Designing an antibody Fv against a sulfur carrier subunit

A glutamate on a beta strand, flanked by a histidine, nonpolar side chains and acidic loops, marked the site studied here. The target was the molybdopterin synthase sulfur carrier subunit from Gammaproteobacteria. All structures and binding outcomes below were computed predictions, and none came from an assay.

Target sequence: MALVCFNASLEKHAGCANLTVAAQNYRALLEELTQRLPQLTQEVLTPLALVIDGEIVQEPFLADFSADAELHFIEKIAAG

Starting Fv: VH: EVQLVQSGAEVKKPGSSVKVSCKASGGTLFKYIVSWVRQAPGQGLEWMGVIRLLVDDINYAQKFQGRVTITADESTSTAYMELSSLRSEDTAVYYCARSEKGSGRYTFAYWGQGTLVTVSS VL: NFMLTQPHSVSESPGKTVTISCTRSSGSITSRPVQWYQQRPGSAPTTVIYEGSKRPSGVPDRFSGSIDSSSNSASLTISGLKTEDEADYYCQSYDLSSRNYVFGGGTKLTVL

Computed backbone of the complex, before any changes:
């Protein structure tokens, strides 16, 4: 199962530092997280960038990942 | 080419704290995954913790949880490891080591020169 | 965390071949990549094998790595041993459940 790792800000909403998930794509990930962690909503998660194994995903809704992946959500970087 | 330069050797008394720095050159800290690894005299390598700056993620080995704090200053490309409540068994060489993002995230590709911390009364 | 067990020491003559084992105590050795580091006295470790069998640039091809899932182990093989290969060698992997990096206990290689 893939592992979702929460930063300090998201950990407060999630109530845990990390969570194993059965999801293997972004749509399934959002559904699983919001069902299991009621304080994490799609409105909180979809503005964030998805990071799969340390690489920022350009098109999250096209992304799939292995059952061995480590997943993060980060703030999108403002244009510099 | 990346180089990791650590702060100099320190002699500390039991019960005090030490903060070791690790400055990177040749790139932005944004890509860095930095671990701290120590080695007591005549002993093996012992992983202490990691900071993953891209994802703002810090993780500590259970043995050091509560005593170790890993931080970074992206503006100076410097990572720090602070170990508190020092004991004589904390005498060791402390290394910073850098992994790449993506497929290289499991490999310590670059190592600092090491910082000897001696804890003695 | 799982443990990585290495022999404490190995020795062999110049020109011969040595194999250093690294056995994982629980979970599969194939679940995460295995790295190997060389450490000479007074120096920081350097990578000799990463991702099970890959060599960084500048590492001689007489260094090779392999994975044996049936024995749940990784191996570092050094052929054509040279006196400069005398060093400590560490395997390392990653425990996803604890998110810890894990080192083997280290192996002292003596070239006699």
């Amino acid at each position: 199962m893939a592992l979702v790792c929460f930063n300090a800000s998201l950990e407060k909403h999630a109530g845990c530092a990390n969570l194993t998930v059965a999801a293997q794509n972004y749509r399934a990930l959002l559904e699983e997280l919001t069902q299991r962690l009621p304080q994490l909503t799609q409105e909180v998660l979809t503005p964030l960038a998805l990071v799969i194994d340390g690489e920022i995903v350009q098109e999250p809704f096209l992304a799939d990942f292995s059952a061995d992946a480590e997943l993060h959500f980060i703030e999108k970087i403002a244009a510099g | 080419e990346v180089q990791l330069v650590q702060s100099g050797a320190e002699v500390k008394k039991p019960g005090s704290s030490v903060k070791v720095s690790c400055k990177a050159s040749g790139g932005t800290l944004f890509k860095y995954i930095v671990s701290w690894v120590r080695q007591a005299p005549g002993q093996g390598l012992e992983w202490m913790g990691v900071i993953r700056l891209l994802v703002d993620d810090i993780n500590y080995a259970q043995k050091f949880q509560g005593r170790v704090t890993i931080t970074a200053d992206e503006s100076t490309s410097t990572a720090y490891m602070e170990l508190s409540s020092l004991r004589s068994e904390d005498t060791a060489v402390y290394y910073c080591a850098r992994s790449e993002k993506g497929s290289g995230r499991y490999t310590f590709a670059y190592w600092g020169q090491g910082t000897l911390v001696t804890v003695s009364s | 965390n799982f443990m990585l067990t290495q022999p404490h020491s190995v020795s062999e003559s110049p020109g011969k071949t040595v194999t250093i084992s690294c056995t994982r105590s629980s979970g599969s050795i194939t679940s995460r990549p295995v790295q190997w580091y060389q450490q000479r006295p007074g120096s920081a470790p350097t990578t000799v094998i990463y991702e099970g069998s890959k060599r960084p640039s500048g590492v001689p091809d007489r260094f090779s790595g392999s994975i044996d899932s049936s024995s749940n182990s990784a191996s570092l093989t050094i052929s054509g041993l040279k006196t400069e290969d005398e060093a400590d060698y560490y395997c390392q992997s990653y425990d996803l459940s604890s998110r810890n990096y894990v080192f083997g206990g280290g192996t002292k290689l003596t070239v006699l």

Binder residues carry the prefix H: for the heavy chain or L: for the light chain, and target residues have no prefix. Numbering is sequential along each chain. The starting Fv served as the first lead.

Round 1. The substitutions were S to T at position H:103, which had no lasting target contact, and R to Y at position L:32, which rested against D68. In the model, the pair appeared to leave binding no better or worse, and neither was kept. L:Y32 hydrogen-bonded to the D68 backbone and H:R105 gained polar contacts, but H:G102 lost its backbone bond with D53, so the changes may have cancelled.

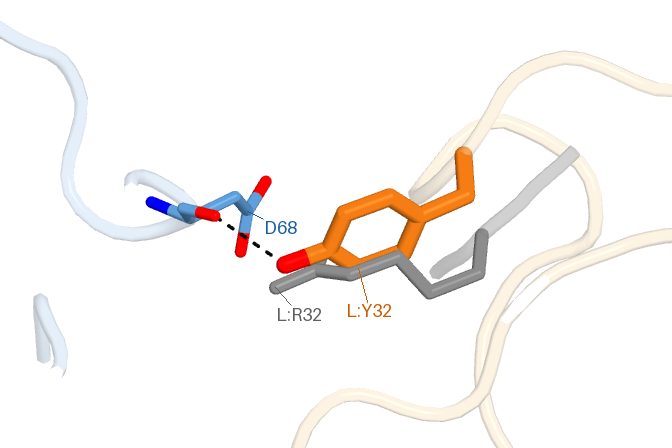
R to Y at position L:32 beside D68, with the old side chain gray, the new one orange and the target blue. Here and below, any dashes link polar atoms that lie close in one sampled model; some don't hold up in repeat predictions, and the text doesn't count them.

Round 2. This round combined L to W at position H:54, R to K at position L:32 and Y to F at position L:94. The leucine had touched G54 and I56, the arginine had touched D68, and the tyrosine had hydrogen-bonded to E70. When these entered the current lead, predicted binding weakened, and they were dropped. No reliable pose emerged, but tryptophan's bulk or the missing tyrosine hydroxyl could have been responsible.

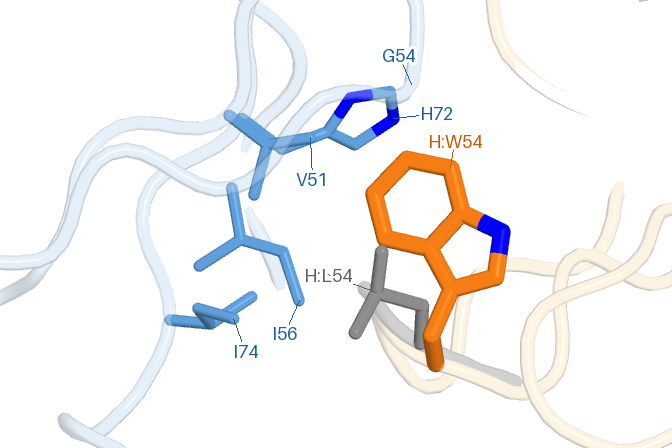
L to W at position H:54, with G54, I56 and I74.

Round 3. V to Y at position H:55 came with L to M at position L:96 and R to I at position L:99. The valine had nestled among V51, H72 and I74, and the leucine against L3 and E70. The arginine had lain on L3 and C5 while forming a salt bridge with E70. The set pushed computed binding downward and was discarded. The pose was uncertain, leaving crowding at H:55 and the lost charge as plausible causes.

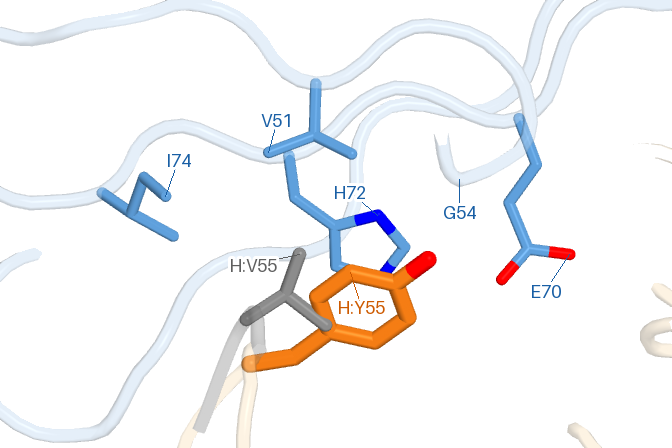
V to Y at position H:55, with V51, H72 and I74.

Round 4. G to M at position H:102 replaced a glycine whose backbone bonded to that of D53. The substitution was about neutral for predicted affinity and was not kept. The bond disappeared and methionine only grazed E55, suggesting that this bond was dispensable.

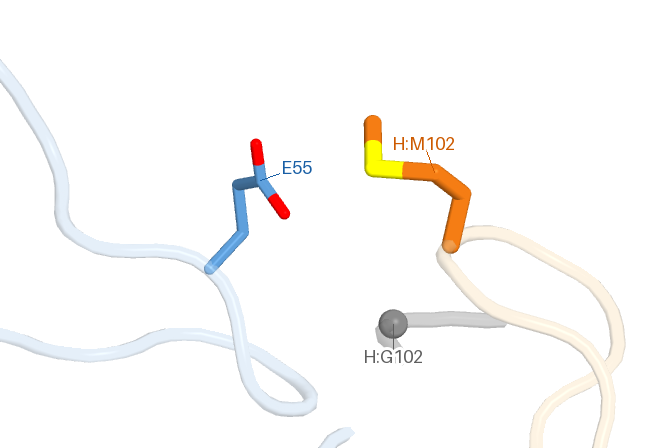
G to M at position H:102 near E55, with the old binder overlaid on the new pose.

Round 5. The substitutions were T to N at position L:30, R to K at position L:32 and L to M at position L:96. The threonine had no steady partner, the arginine had touched D68, and the leucine had touched L3 and E70. Introducing them raised predicted affinity, and this variant became the current lead. L:K32 added a hydrogen bond to the D68 backbone, L:M96 lay against A2, L3 and D68, and L:N30 stayed clear, while H:G102 lost its bond with D53. The shorter lysine may have suited the acidic loop, though this round isolated no single cause.

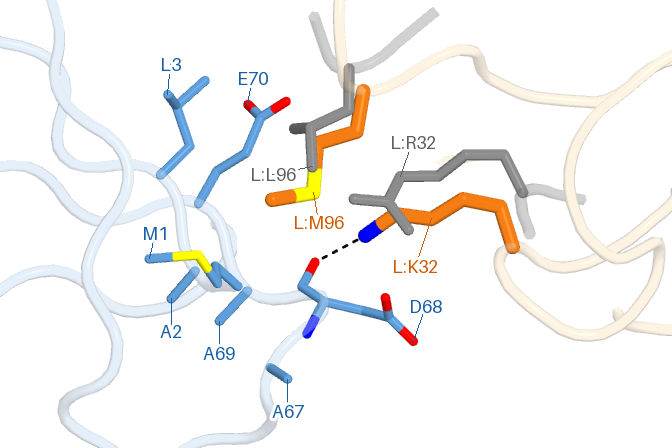
L to M at position L:96 and R to K at position L:32, with A2, L3, D68 and E70.

Round 6. V to S at position H:55 joined S to H at position L:31 and M to Y at position L:96. The valine had contacted V51, H72 and I74, the serine had brushed D68, and the methionine had met A2, L3 and D68. The variant lost a great deal of predicted affinity and was set aside. It could not be placed with confidence, but a small polar serine probably served the valine's largely nonpolar patch poorly.

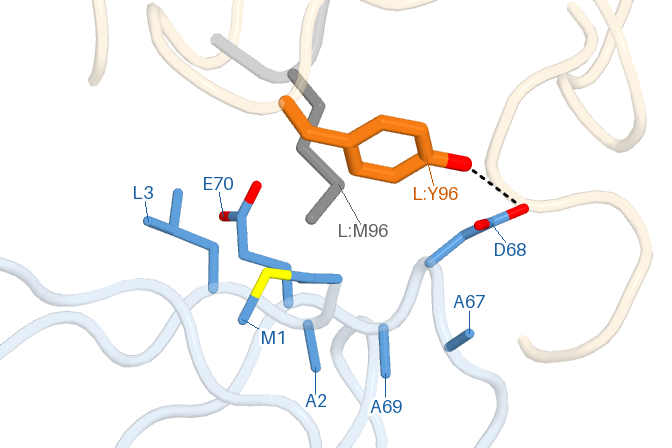
M to Y at position L:96, with A2, L3 and D68.

Round 7. V to I at position H:55 added one carbon to the side chain facing V51, H72 and I74. In the model, this appeared to leave the Fv far worse at binding, so valine stayed. Isoleucine touched the same residues, but H:D57 lost its hydrogen bond to H72, while H:K101 gained a salt bridge with E55. The fit was probably so close that extra bulk shifted the loop.

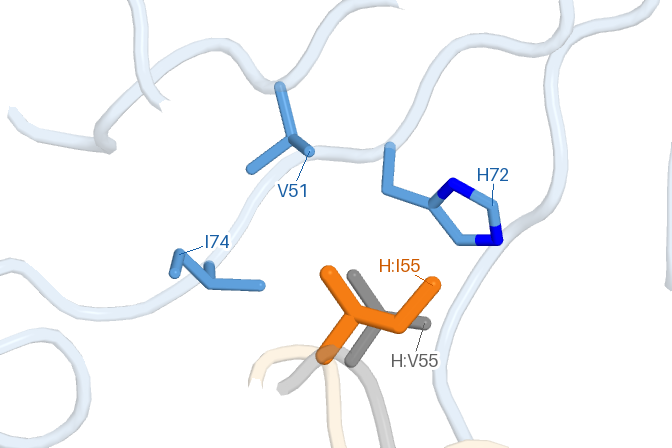
V to I at position H:55, with V51, H72 and I74.

Round 8. L to S at position H:54 was paired with G to R at position H:102. In the current lead, the leucine leaned on I56 and I74, and the glycine backbone bonded to E55. With both introduced, predicted binding weakened, and neither was retained. H:S54 bonded to the G54 backbone, H:R102 formed a salt bridge with E55, and further salt bridges appeared elsewhere. These polar gains apparently failed to repay the loss of leucine's nonpolar packing.

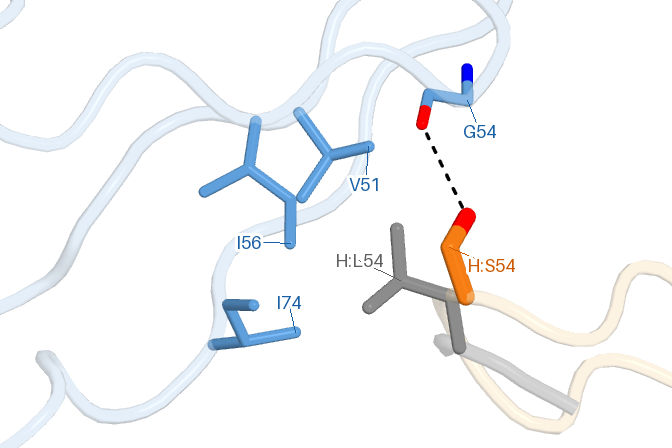
L to S at position H:54, with G54, I56 and I74.

Round 9. This round made K to L at position H:31, Y to N at position H:106 and R to L at position L:99. The lysine had skimmed A79 and the tyrosine D53 and D68, whereas the arginine had engaged L3, C5 and E70. Together they pushed predicted binding sharply downward and were dropped. Without a dependable pose, removal of the E70 salt bridge was a likely but unproven cause.

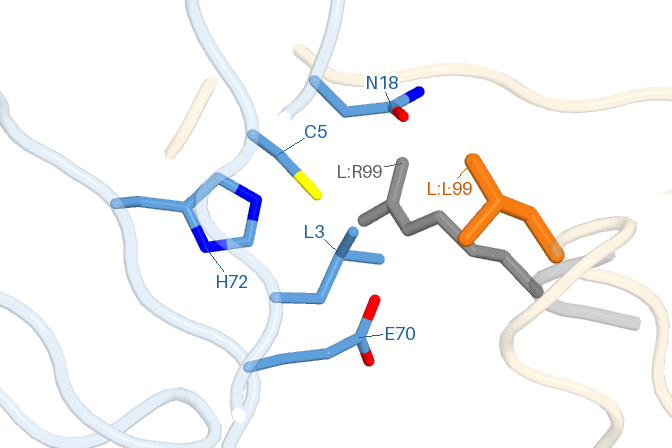
R to L at position L:99, with L3, C5 and E70.

Round 10. P to Y at position L:33 changed a residue with no stable target contact. The substitution reduced computed affinity, so proline stayed. Tyrosine hardly reached D68, L:K32 traded its bond to the D68 backbone for a salt bridge, and H:R105 lost its salt bridge with D53. The rigid proline may have helped position its neighbors.

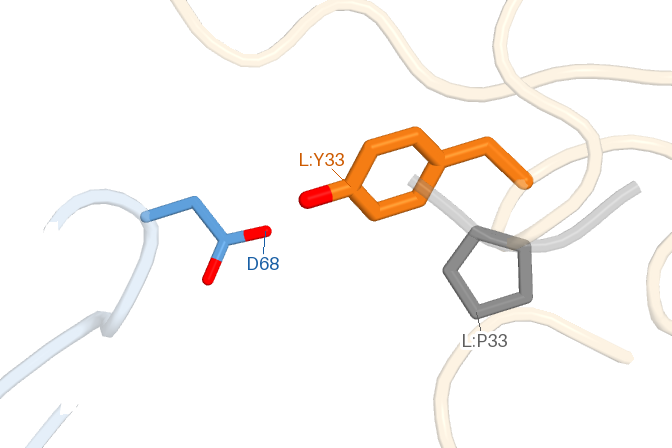
P to Y at position L:33, with D68.

Round 11. M to L at position L:96 restored the starting residue where methionine had touched A2, L3 and D68. Introducing it raised predicted affinity, and the variant became the current lead. Leucine contacted L3, D68 and E70, and L:R99 gained a hydrogen bond to H72, although L:Y94 stopped packing against E70. The compact leucine probably fitted better, implying that the gain in round 5 came from L:K32, L:N30 or both.

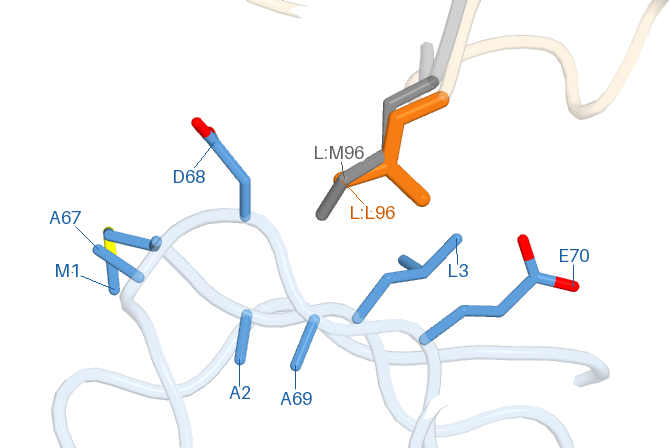
M to L at position L:96, with L3, D68 and E70.

Round 12. R to Y at position L:99 replaced the arginine that lay across L3 and C5, paired with E70 and bonded to H72. The variant lost much predicted affinity and was discarded. No trustworthy pose resulted, but this lone substitution suggested that an aromatic ring could not replace arginine's reach and positive charge.

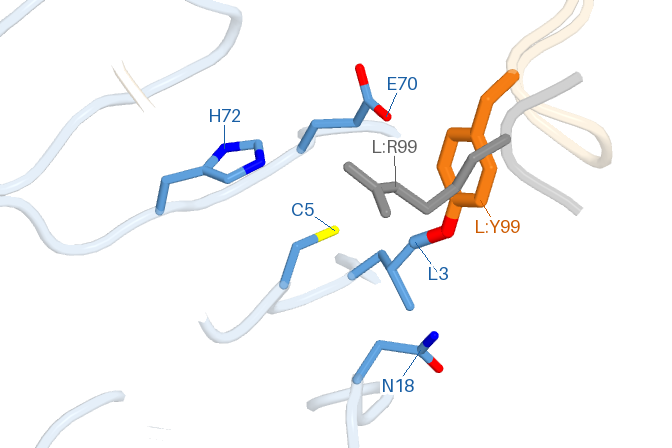
R to Y at position L:99, with L3, C5, E70 and H72.

Round 13. L to Y at position L:96 altered the side chain resting on L3, D68 and E70. In the model, it appeared to leave the Fv worse at binding, and leucine was retained. Tyrosine touched only D68, and L:K32, L:R99 and H:R105 lost hydrogen bonds, despite some new heavy-chain contacts. The ring seemed a poor match for the space beside L3.

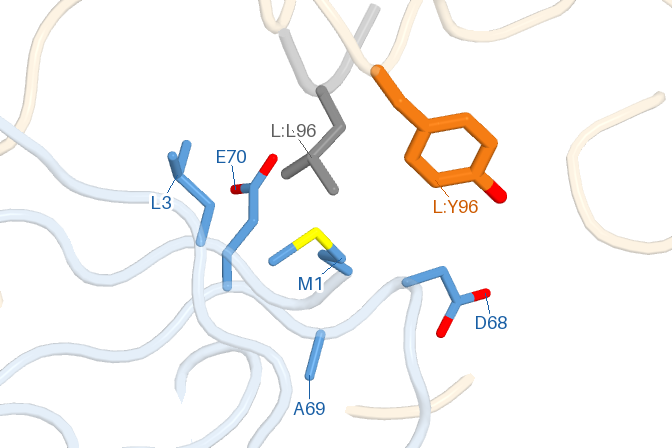
L to Y at position L:96, with L3, D68 and E70.

Round 14. R to Y at position H:105 came with V to L at position L:34. The arginine had held D53 through packing, a salt bridge and a hydrogen bond, while the valine had no regular target contact. When both were introduced, predicted binding improved, and they were carried forward in the current lead. H:Y105 spread over D53, G54 and E70 and hydrogen-bonded to E70, while H:Y106 now packed against and bonded to D53. This broader coverage likely outweighed the lost charge, although L:L34, still off the target, may have helped indirectly.

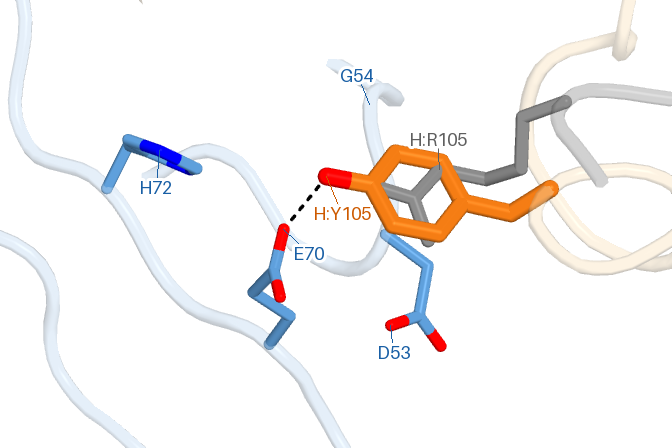
R to Y at position H:105, with D53, G54 and E70.

Round 15. The substitutions were L to I at position H:54, D to G at position H:56 and Y to M at position H:105. The leucine had touched I56 and I74, the aspartate nothing consistently, and the tyrosine D53, G54 and E70. They drove computed binding steeply downward and were not kept. H:I54 missed I74, and H:M105 lacked the G54 contact and the E70 hydrogen bond, so either could have contributed.

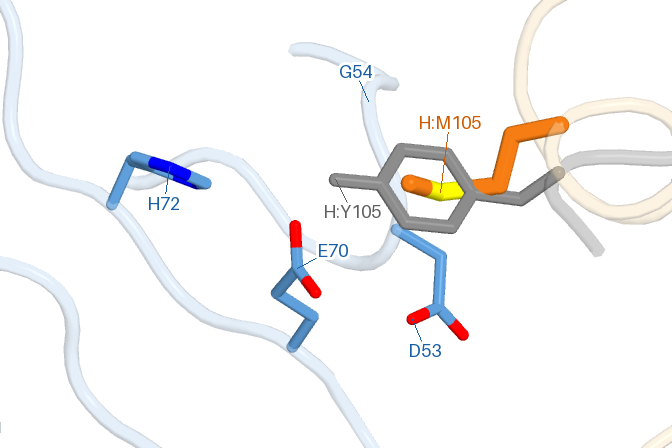
Y to M at position H:105, with D53, G54 and E70.

Round 16. L to I at position H:54 and D to G at position H:56 recurred, now with R replacing the lysine that bonded to the D68 backbone (K to R at position L:32). The combination greatly reduced predicted affinity and was dropped. H:I54 exchanged I74 for G54, and L:R32 merely brushed M1, A67 and D68. H:G56 made no steady contact but may have loosened its loop.

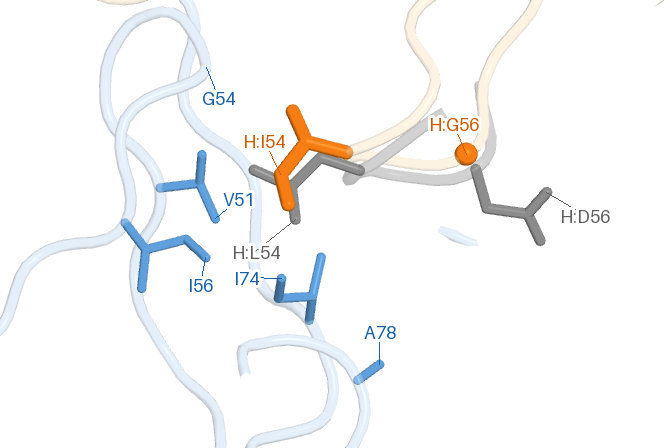
L to I at position H:54 and D to G at position H:56, with G54, I56 and I74.

Round 17. L to I at position H:54 accompanied S to D at position L:31 and Y to R at position L:94. The leucine had met I56 and I74, the serine had grazed D68, and the tyrosine had bonded to E70. Introducing the three lowered predicted affinity severely, and the current lead stood. L:R94 formed a salt bridge with E70, but L:L96 and L:R99 lost contacts, and H:I54 again missed I74. Repulsion between L:D31 and D68 may have added to the cost.

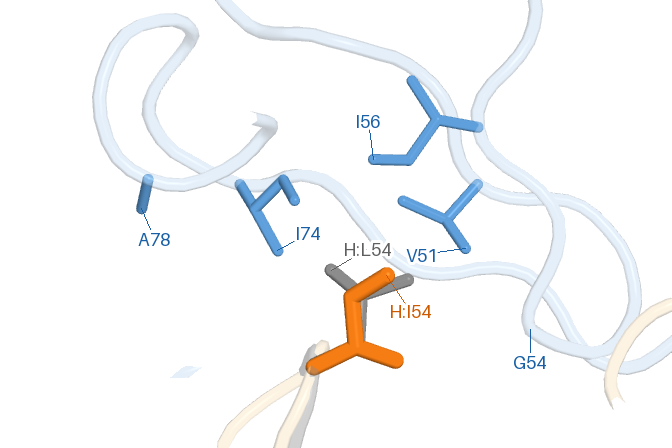
L to I at position H:54, with V51, I56 and I74.

The best design came from round 14 and was predicted to bind far better than the start. It carried R to Y at position H:105, T to N at position L:30, R to K at position L:32 and V to L at position L:34.

Final Fv: VH: EVQLVQSGAEVKKPGSSVKVSCKASGGTLFKYIVSWVRQAPGQGLEWMGVIRLLVDDINYAQKFQGRVTITADESTSTAYMELSSLRSEDTAVYYCARSEKGSGYYTFAYWGQGTLVTVSS VL: NFMLTQPHSVSESPGKTVTISCTRSSGSINSKPLQWYQQRPGSAPTTVIYEGSKRPSGVPDRFSGSIDSSSNSASLTISGLKTEDEADYYCQSYDLSSRNYVFGGGTKLTVL

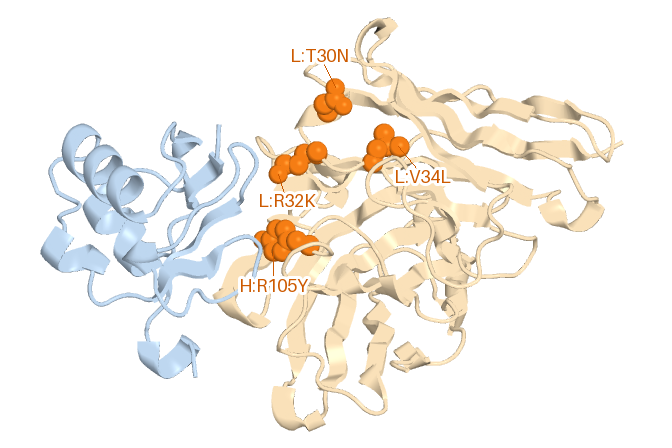
The whole final complex, with the target pale blue, the binder pale orange and the side chains that differ from the start as orange spheres.

The predictions favored closely fitted aliphatic side chains on the patch formed by V51, I56, H72 and I74, namely valine at H:55 and leucine at H:54, with H:D57 bonding to H72. Around E70 they favored arginine at L:99 and hydrogen-bonding tyrosines at H:105 and L:94, supported by a salt bridge from H:R52. Leucine at L:96 covered L3, lysine at L:32 met the D68 backbone, and H:Y106 engaged D53.

Single substitutions argued against isoleucine at H:55, methionine or tyrosine at L:96, and tyrosine at L:99 or L:33. Every replacement of H:L54 or L:Y94 also came with weaker predicted binding, though always alongside other changes. Despite the site's acidity, extra salt bridges did not reliably help, and the predictions favored keeping close packing and well-placed hydrogen bonds over adding charge.